# Mutating a minibinder against a YfiR family protein

The target was a YfiR family protein from Lampropedia aestuarii.

Target sequence: MGSQTDSGSVNSLHTPPPVAAAAASHNTRVLRYLVNGIIENARWPSSNADLKLCVAGSPALADNLQYTPLQNRYGTVVSQSINPQELAATLQSCSVLFIGQDTPQEIASQWVVSLHKWAIVTIWENPYECSSGTMICLYTSPAKIPTFDVNLDSVSRSGVVLNPMVLTLTNQMPSDLLPATNSP

Starting binder sequence: MEAFKGLSSKEKFLVDFAMRNWDPFLTKEEKKQILKMAKKIKRKHGIKQKSFDKALEKLEREIEE

All structures and effects on binding reported here were computed, and none was measured experimentally.

## 1. M37I

Following M37I, the target was predicted to be bound far worse than by the template (the best design so far, here the starting binder). M37, in binder helix 2, had rested against target T168. The variant could not be placed reliably, but the shorter, β-branched isoleucine may have lacked the reach and flexibility of methionine.

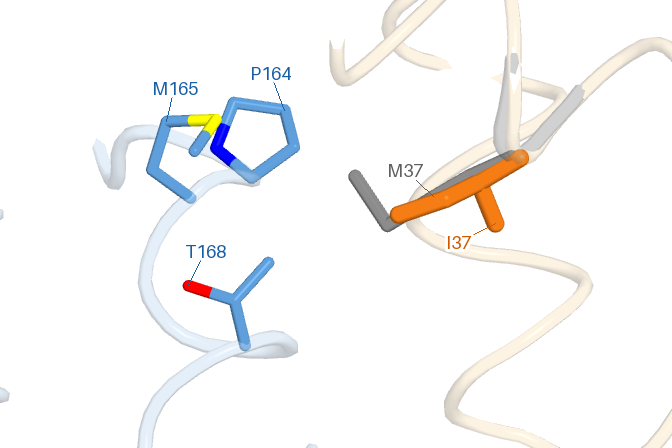
M37I overlaid on the earlier design's pose near target P164, M165 and T168, with the old side chain gray, the new one orange and target residues blue. Only one of the repeated predictions is pictured each time, with dashes for its possible hydrogen bonds; the description keeps to bonds found in a majority of the models.

## 2. D23Y+I34W

When modeled, D23Y+I34W appeared to impair binding severely. In the template, loop residue D23 formed a salt bridge with target R43 and touched V161, while I34 in helix 2 met target P164. No reliable complex emerged. Either the lost charge or the added bulk could have been responsible.

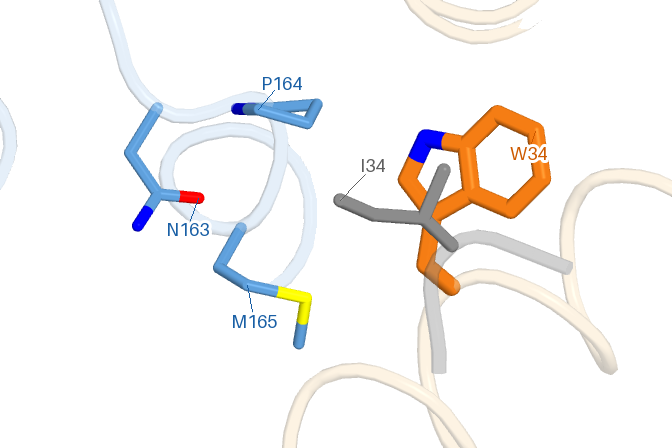
I34W with target N163, P164 and M165.

## 3. S9H

For S9H, predicted affinity declined from that of the template. S9, in helix 1, only grazed target D149 and V150. The variant's placement was uncertain, though an imidazole ring may have fitted poorly beside this target strand.

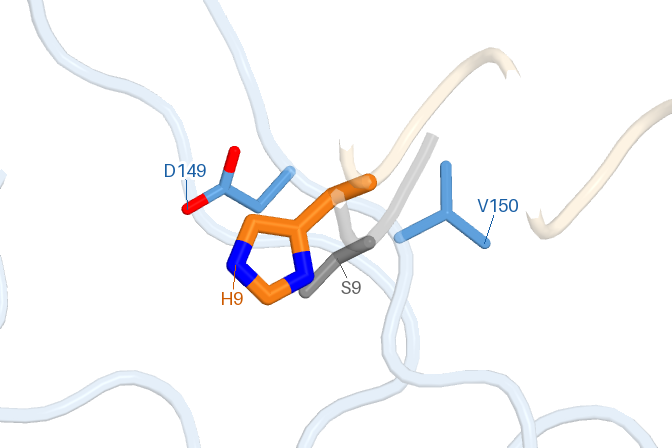
S9H beside target D149 and V150.

## 4. P24A

After P24A, the target was expected to be bound less well than by the template. Neither residue at this loop position touched the target consistently, and binder F25 even gained contacts with target V161 and N163. The contacts did not explain the decline; proline may have usefully stiffened the loop.

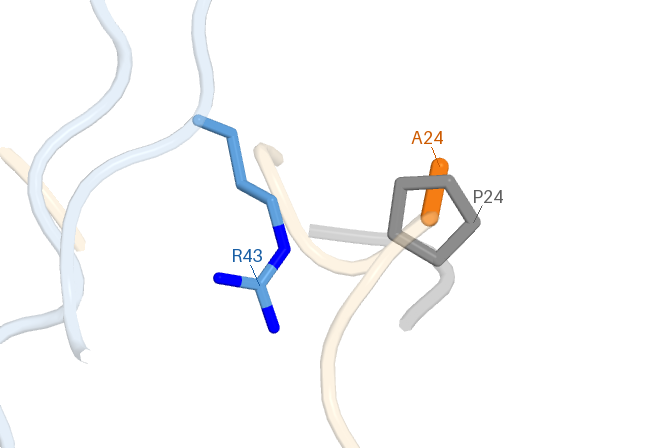
P24A near target R43.

## 5. Q33E

The model of Q33E indicated enhanced binding. Q33, in helix 2, lay against target M165, and glutamate kept that contact while also reaching T168. No salt bridge appeared, so a closer fit to this target helix was a plausible cause. Q33E was carried into the template.

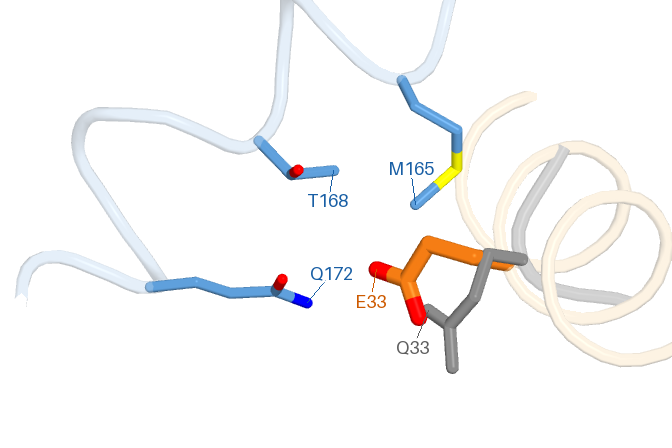
Q33E with target M165, T168 and Q172.

## 6. F17W

With F17W, computed affinity showed little departure from the template. Both aromatic side chains at this helix 1 position lay against target P164, whose ring offers a nonpolar surface. The larger indole found no additional partner, and F17 was retained.

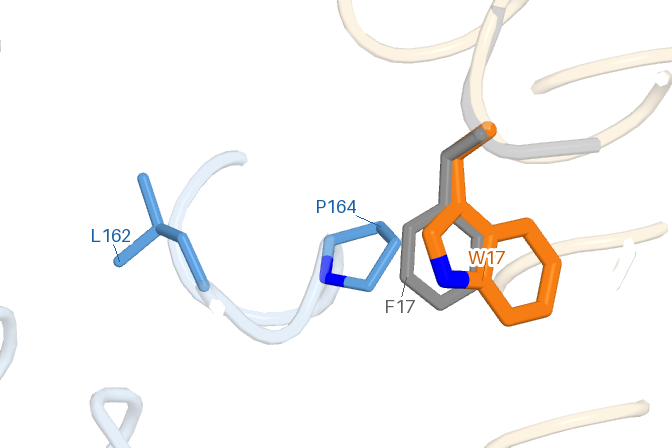
F17W with target L162 and P164.

## 7. F17M+D23Q

Following F17M+D23Q, predicted binding was much weaker than the template's. The pair removed both the aromatic ring against target P164 and the negative charge facing target R43. No dependable binding mode was found, and the two effects could not be separated.

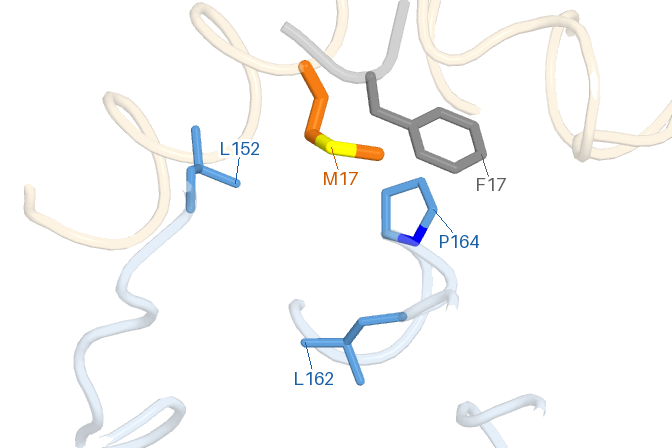
F17M with target L152, L162 and P164.

## 8. E30A

In the model, E30A appeared to impair binding. E30, in helix 2, hydrogen-bonded to target N163 and touched M165. Alanine preserved only the M165 contact. The lost hydrogen bond probably outweighed a new contact between binder W22 and target V161.

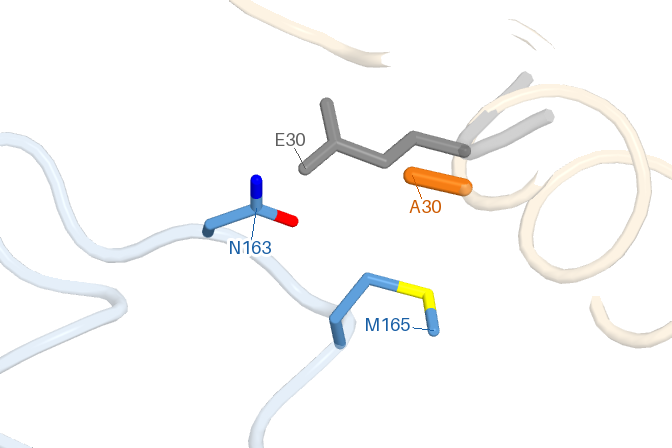
E30A beside target N163 and M165.

## 9. S9N

For S9N, predicted affinity improved over the template. Where serine had only brushed the target strand, asparagine settled against D149 and hydrogen-bonded to it. Its amide apparently offered a donor with suitable reach, in a smaller group than the histidine ring tried earlier. S9N joined Q33E in the template.

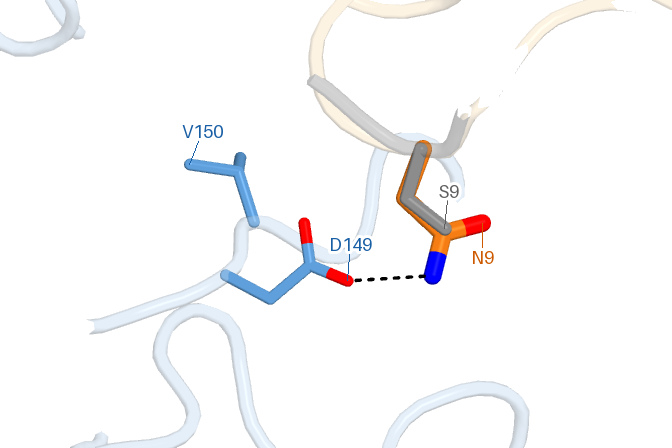
S9N beside target D149 and V150.

## 10. D23S+M37T

After D23S+M37T, the target was expected to be bound far less well than by the template, and the complex could not be modeled with confidence. Serine lacked the charge to pair with target R43, while threonine shortened the side chain facing target T168. Threonine is β-branched, like the isoleucine of trial 1, but its own share of the loss was unknown.

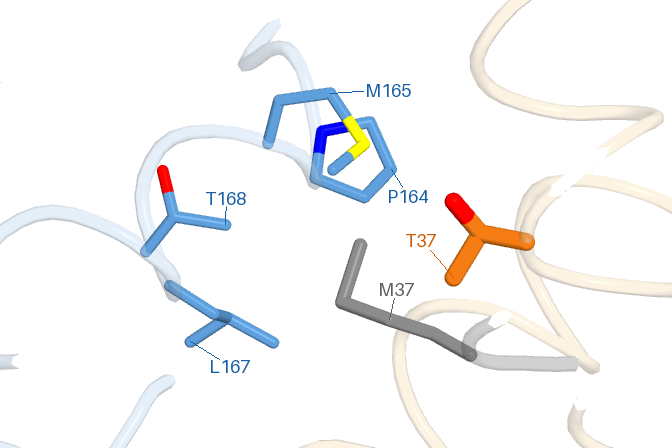
M37T with target P164, M165, L167 and T168.

## 11. F17W

F17W was modeled again, now with N9 present, and it appeared to leave binding essentially unaffected. Tryptophan again took over the contact with target P164. Binder F4 gained a contact with target L152, without evident benefit, and the template kept F17.

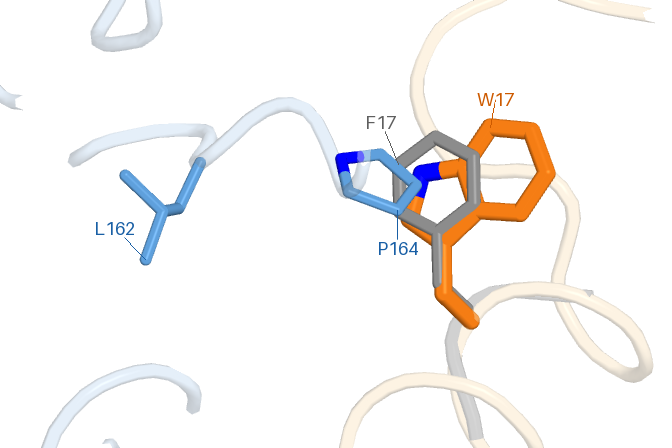
F17W with target L162 and P164.

## 12. D16A+F25Y

With D16A+F25Y, computed affinity fell far below the template's. Position 16 in helix 1 still touched target L152, and position 25 in the loop still lay against target R43, so the contacts did not account for the drop. Alanine may have covered less of L152, or the tyrosine hydroxyl may have been poorly accommodated.

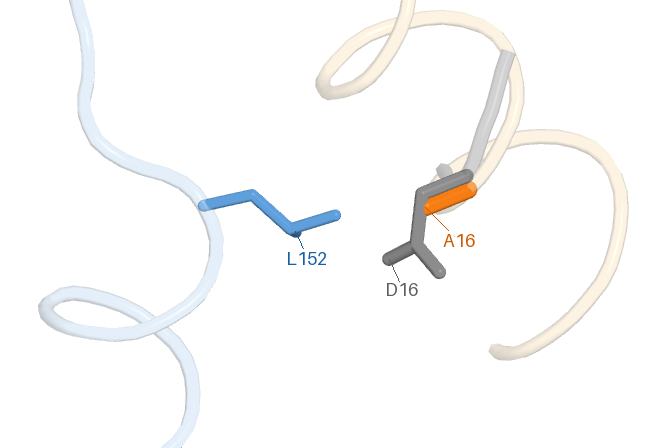
D16A beside target L152.

## 13. S51E

Following S51E, the target was predicted to be bound worse than by the template. Position 51, in helix 3, made no consistent target contact as either serine or glutamate. Any effect was presumably indirect, through the binder's fold or overall charge.

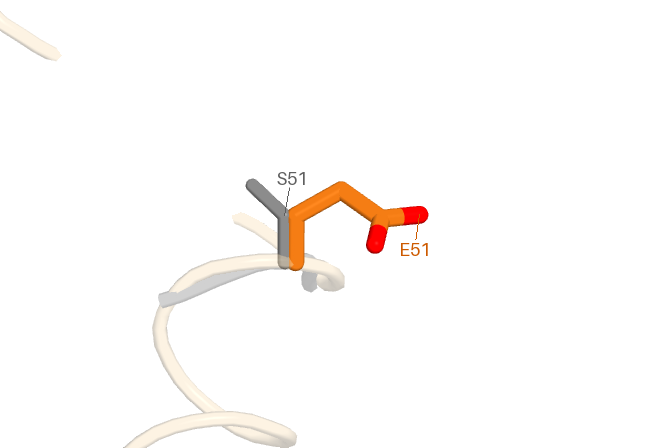
S51E, with no target residue close enough to be drawn.

## 14. L14V+D23V

When modeled, L14V+D23V appeared to weaken binding greatly and gave no trustworthy complex. L14 in helix 1 had contacted target P164, and valine is shorter and less favorable in helices. The salt bridge to target R43 also became impossible. All four substitutions of D23 had accompanied large predicted losses, although each came with a second mutation.

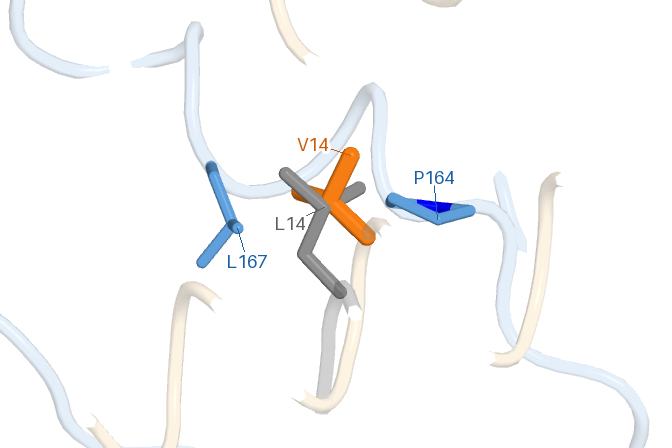
L14V with target P164 and L167.

## 15. F13L

For F13L, predicted affinity declined steeply from the template. F13, in helix 1, nestled among target V150, L162, P164 and L167. The variant could not be positioned reliably. Leucine is also hydrophobic, so this site probably depended on the size and flat shape of the phenyl ring.

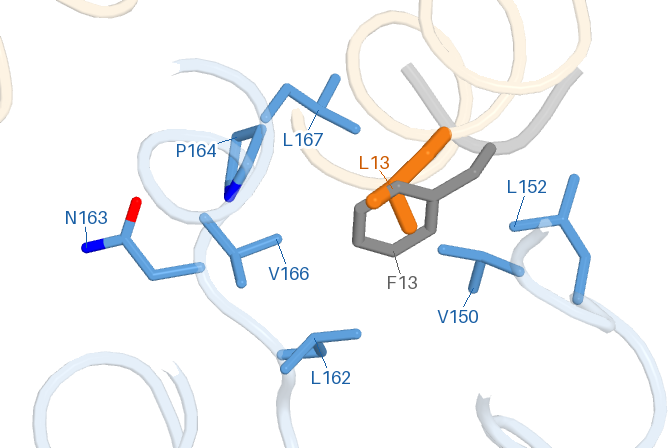
F13L among target V150, L152, L162, N163, P164, V166 and L167.

## 16. K12E

After K12E, the target was expected to be bound much more weakly than by the template. Both side chains at this helix 1 position only skimmed target L152, but neighboring contacts changed. Binder N9 traded its hydrogen bond to target D149 for one to the V150 backbone, K10 lost its hydrogen bond to the target F148 backbone, and F13 gained contact with L152. The charge reversal may have shifted the helix, perhaps through repulsion from target D149.

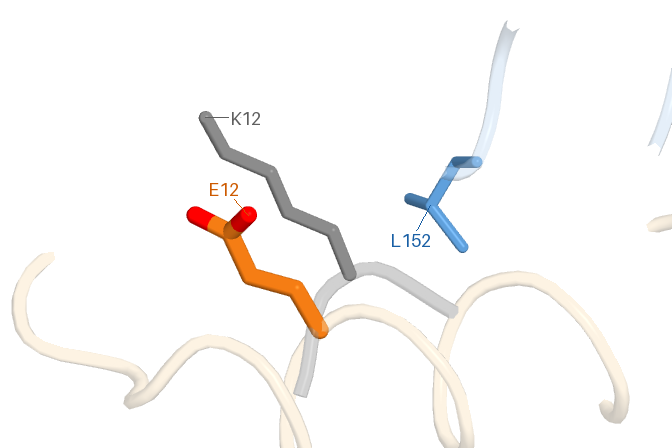
K12E near target L152.

## 17. D16W+W22P

The model of D16W+W22P indicated enhanced binding. D16 had touched only target L152, whereas tryptophan spanned L152 and S156, and binder F13 gained contact with target V155. In the loop, P22 gave up the contact that W22 had made with target V161. The indole may have covered the nonpolar L152 better than aspartate, and proline may have steadied the loop, but neither mutation was tested alone. Both were carried forward.

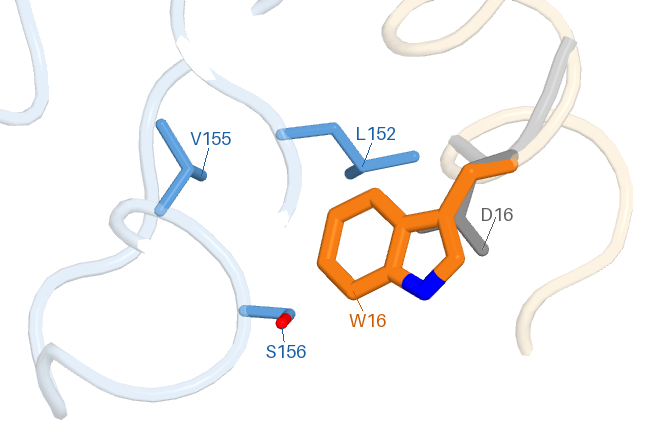
D16W with target L152, V155 and S156.

## Final design and target preferences

The best design overall carried S9N+D16W+W22P+Q33E. It was predicted to bind far better than the starting binder, with a confidently modeled interface.

Final binder sequence: MEAFKGLSNKEKFLVWFAMRNPDPFLTKEEKKEILKMAKKIKRKHGIKQKSFDKALEKLEREIEE

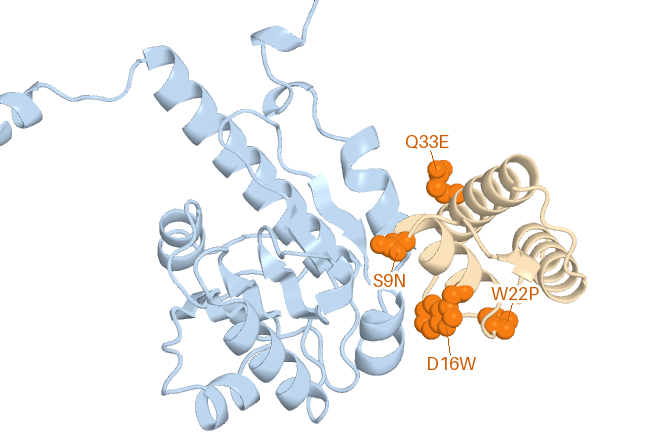
The final complex, with the target pale blue, the binder pale orange and side chains that differ from the start as orange spheres.

The predictions favored a hydrophobic center built around binder F13, whose ring contacted target V150, V155, L162, P164 and L167. Binder L14, I34 and an aromatic residue at 17, either phenylalanine or tryptophan, surrounded target P164. The long, flexible M37 suited target T168. Tryptophan at 16, facing target L152 and S156, was favored in combination with P22.

Around this center, the models favored specific polar partners: binder N9 for target D149, K10 for the target F148 backbone and E30 for target N163. Glutamate was preferred to glutamine at 33, beside target M165. The loop met target R43 through the negative charge of D23 and the ring of F25, although neither position was varied alone.

The predictions argued against leucine at 13, isoleucine at 37, histidine at 9, alanine at 30 and, less conclusively, removing the charge at 23. They also disfavored K12E, P24A and S51E, so positions with little or no target contact could not be assumed free to change.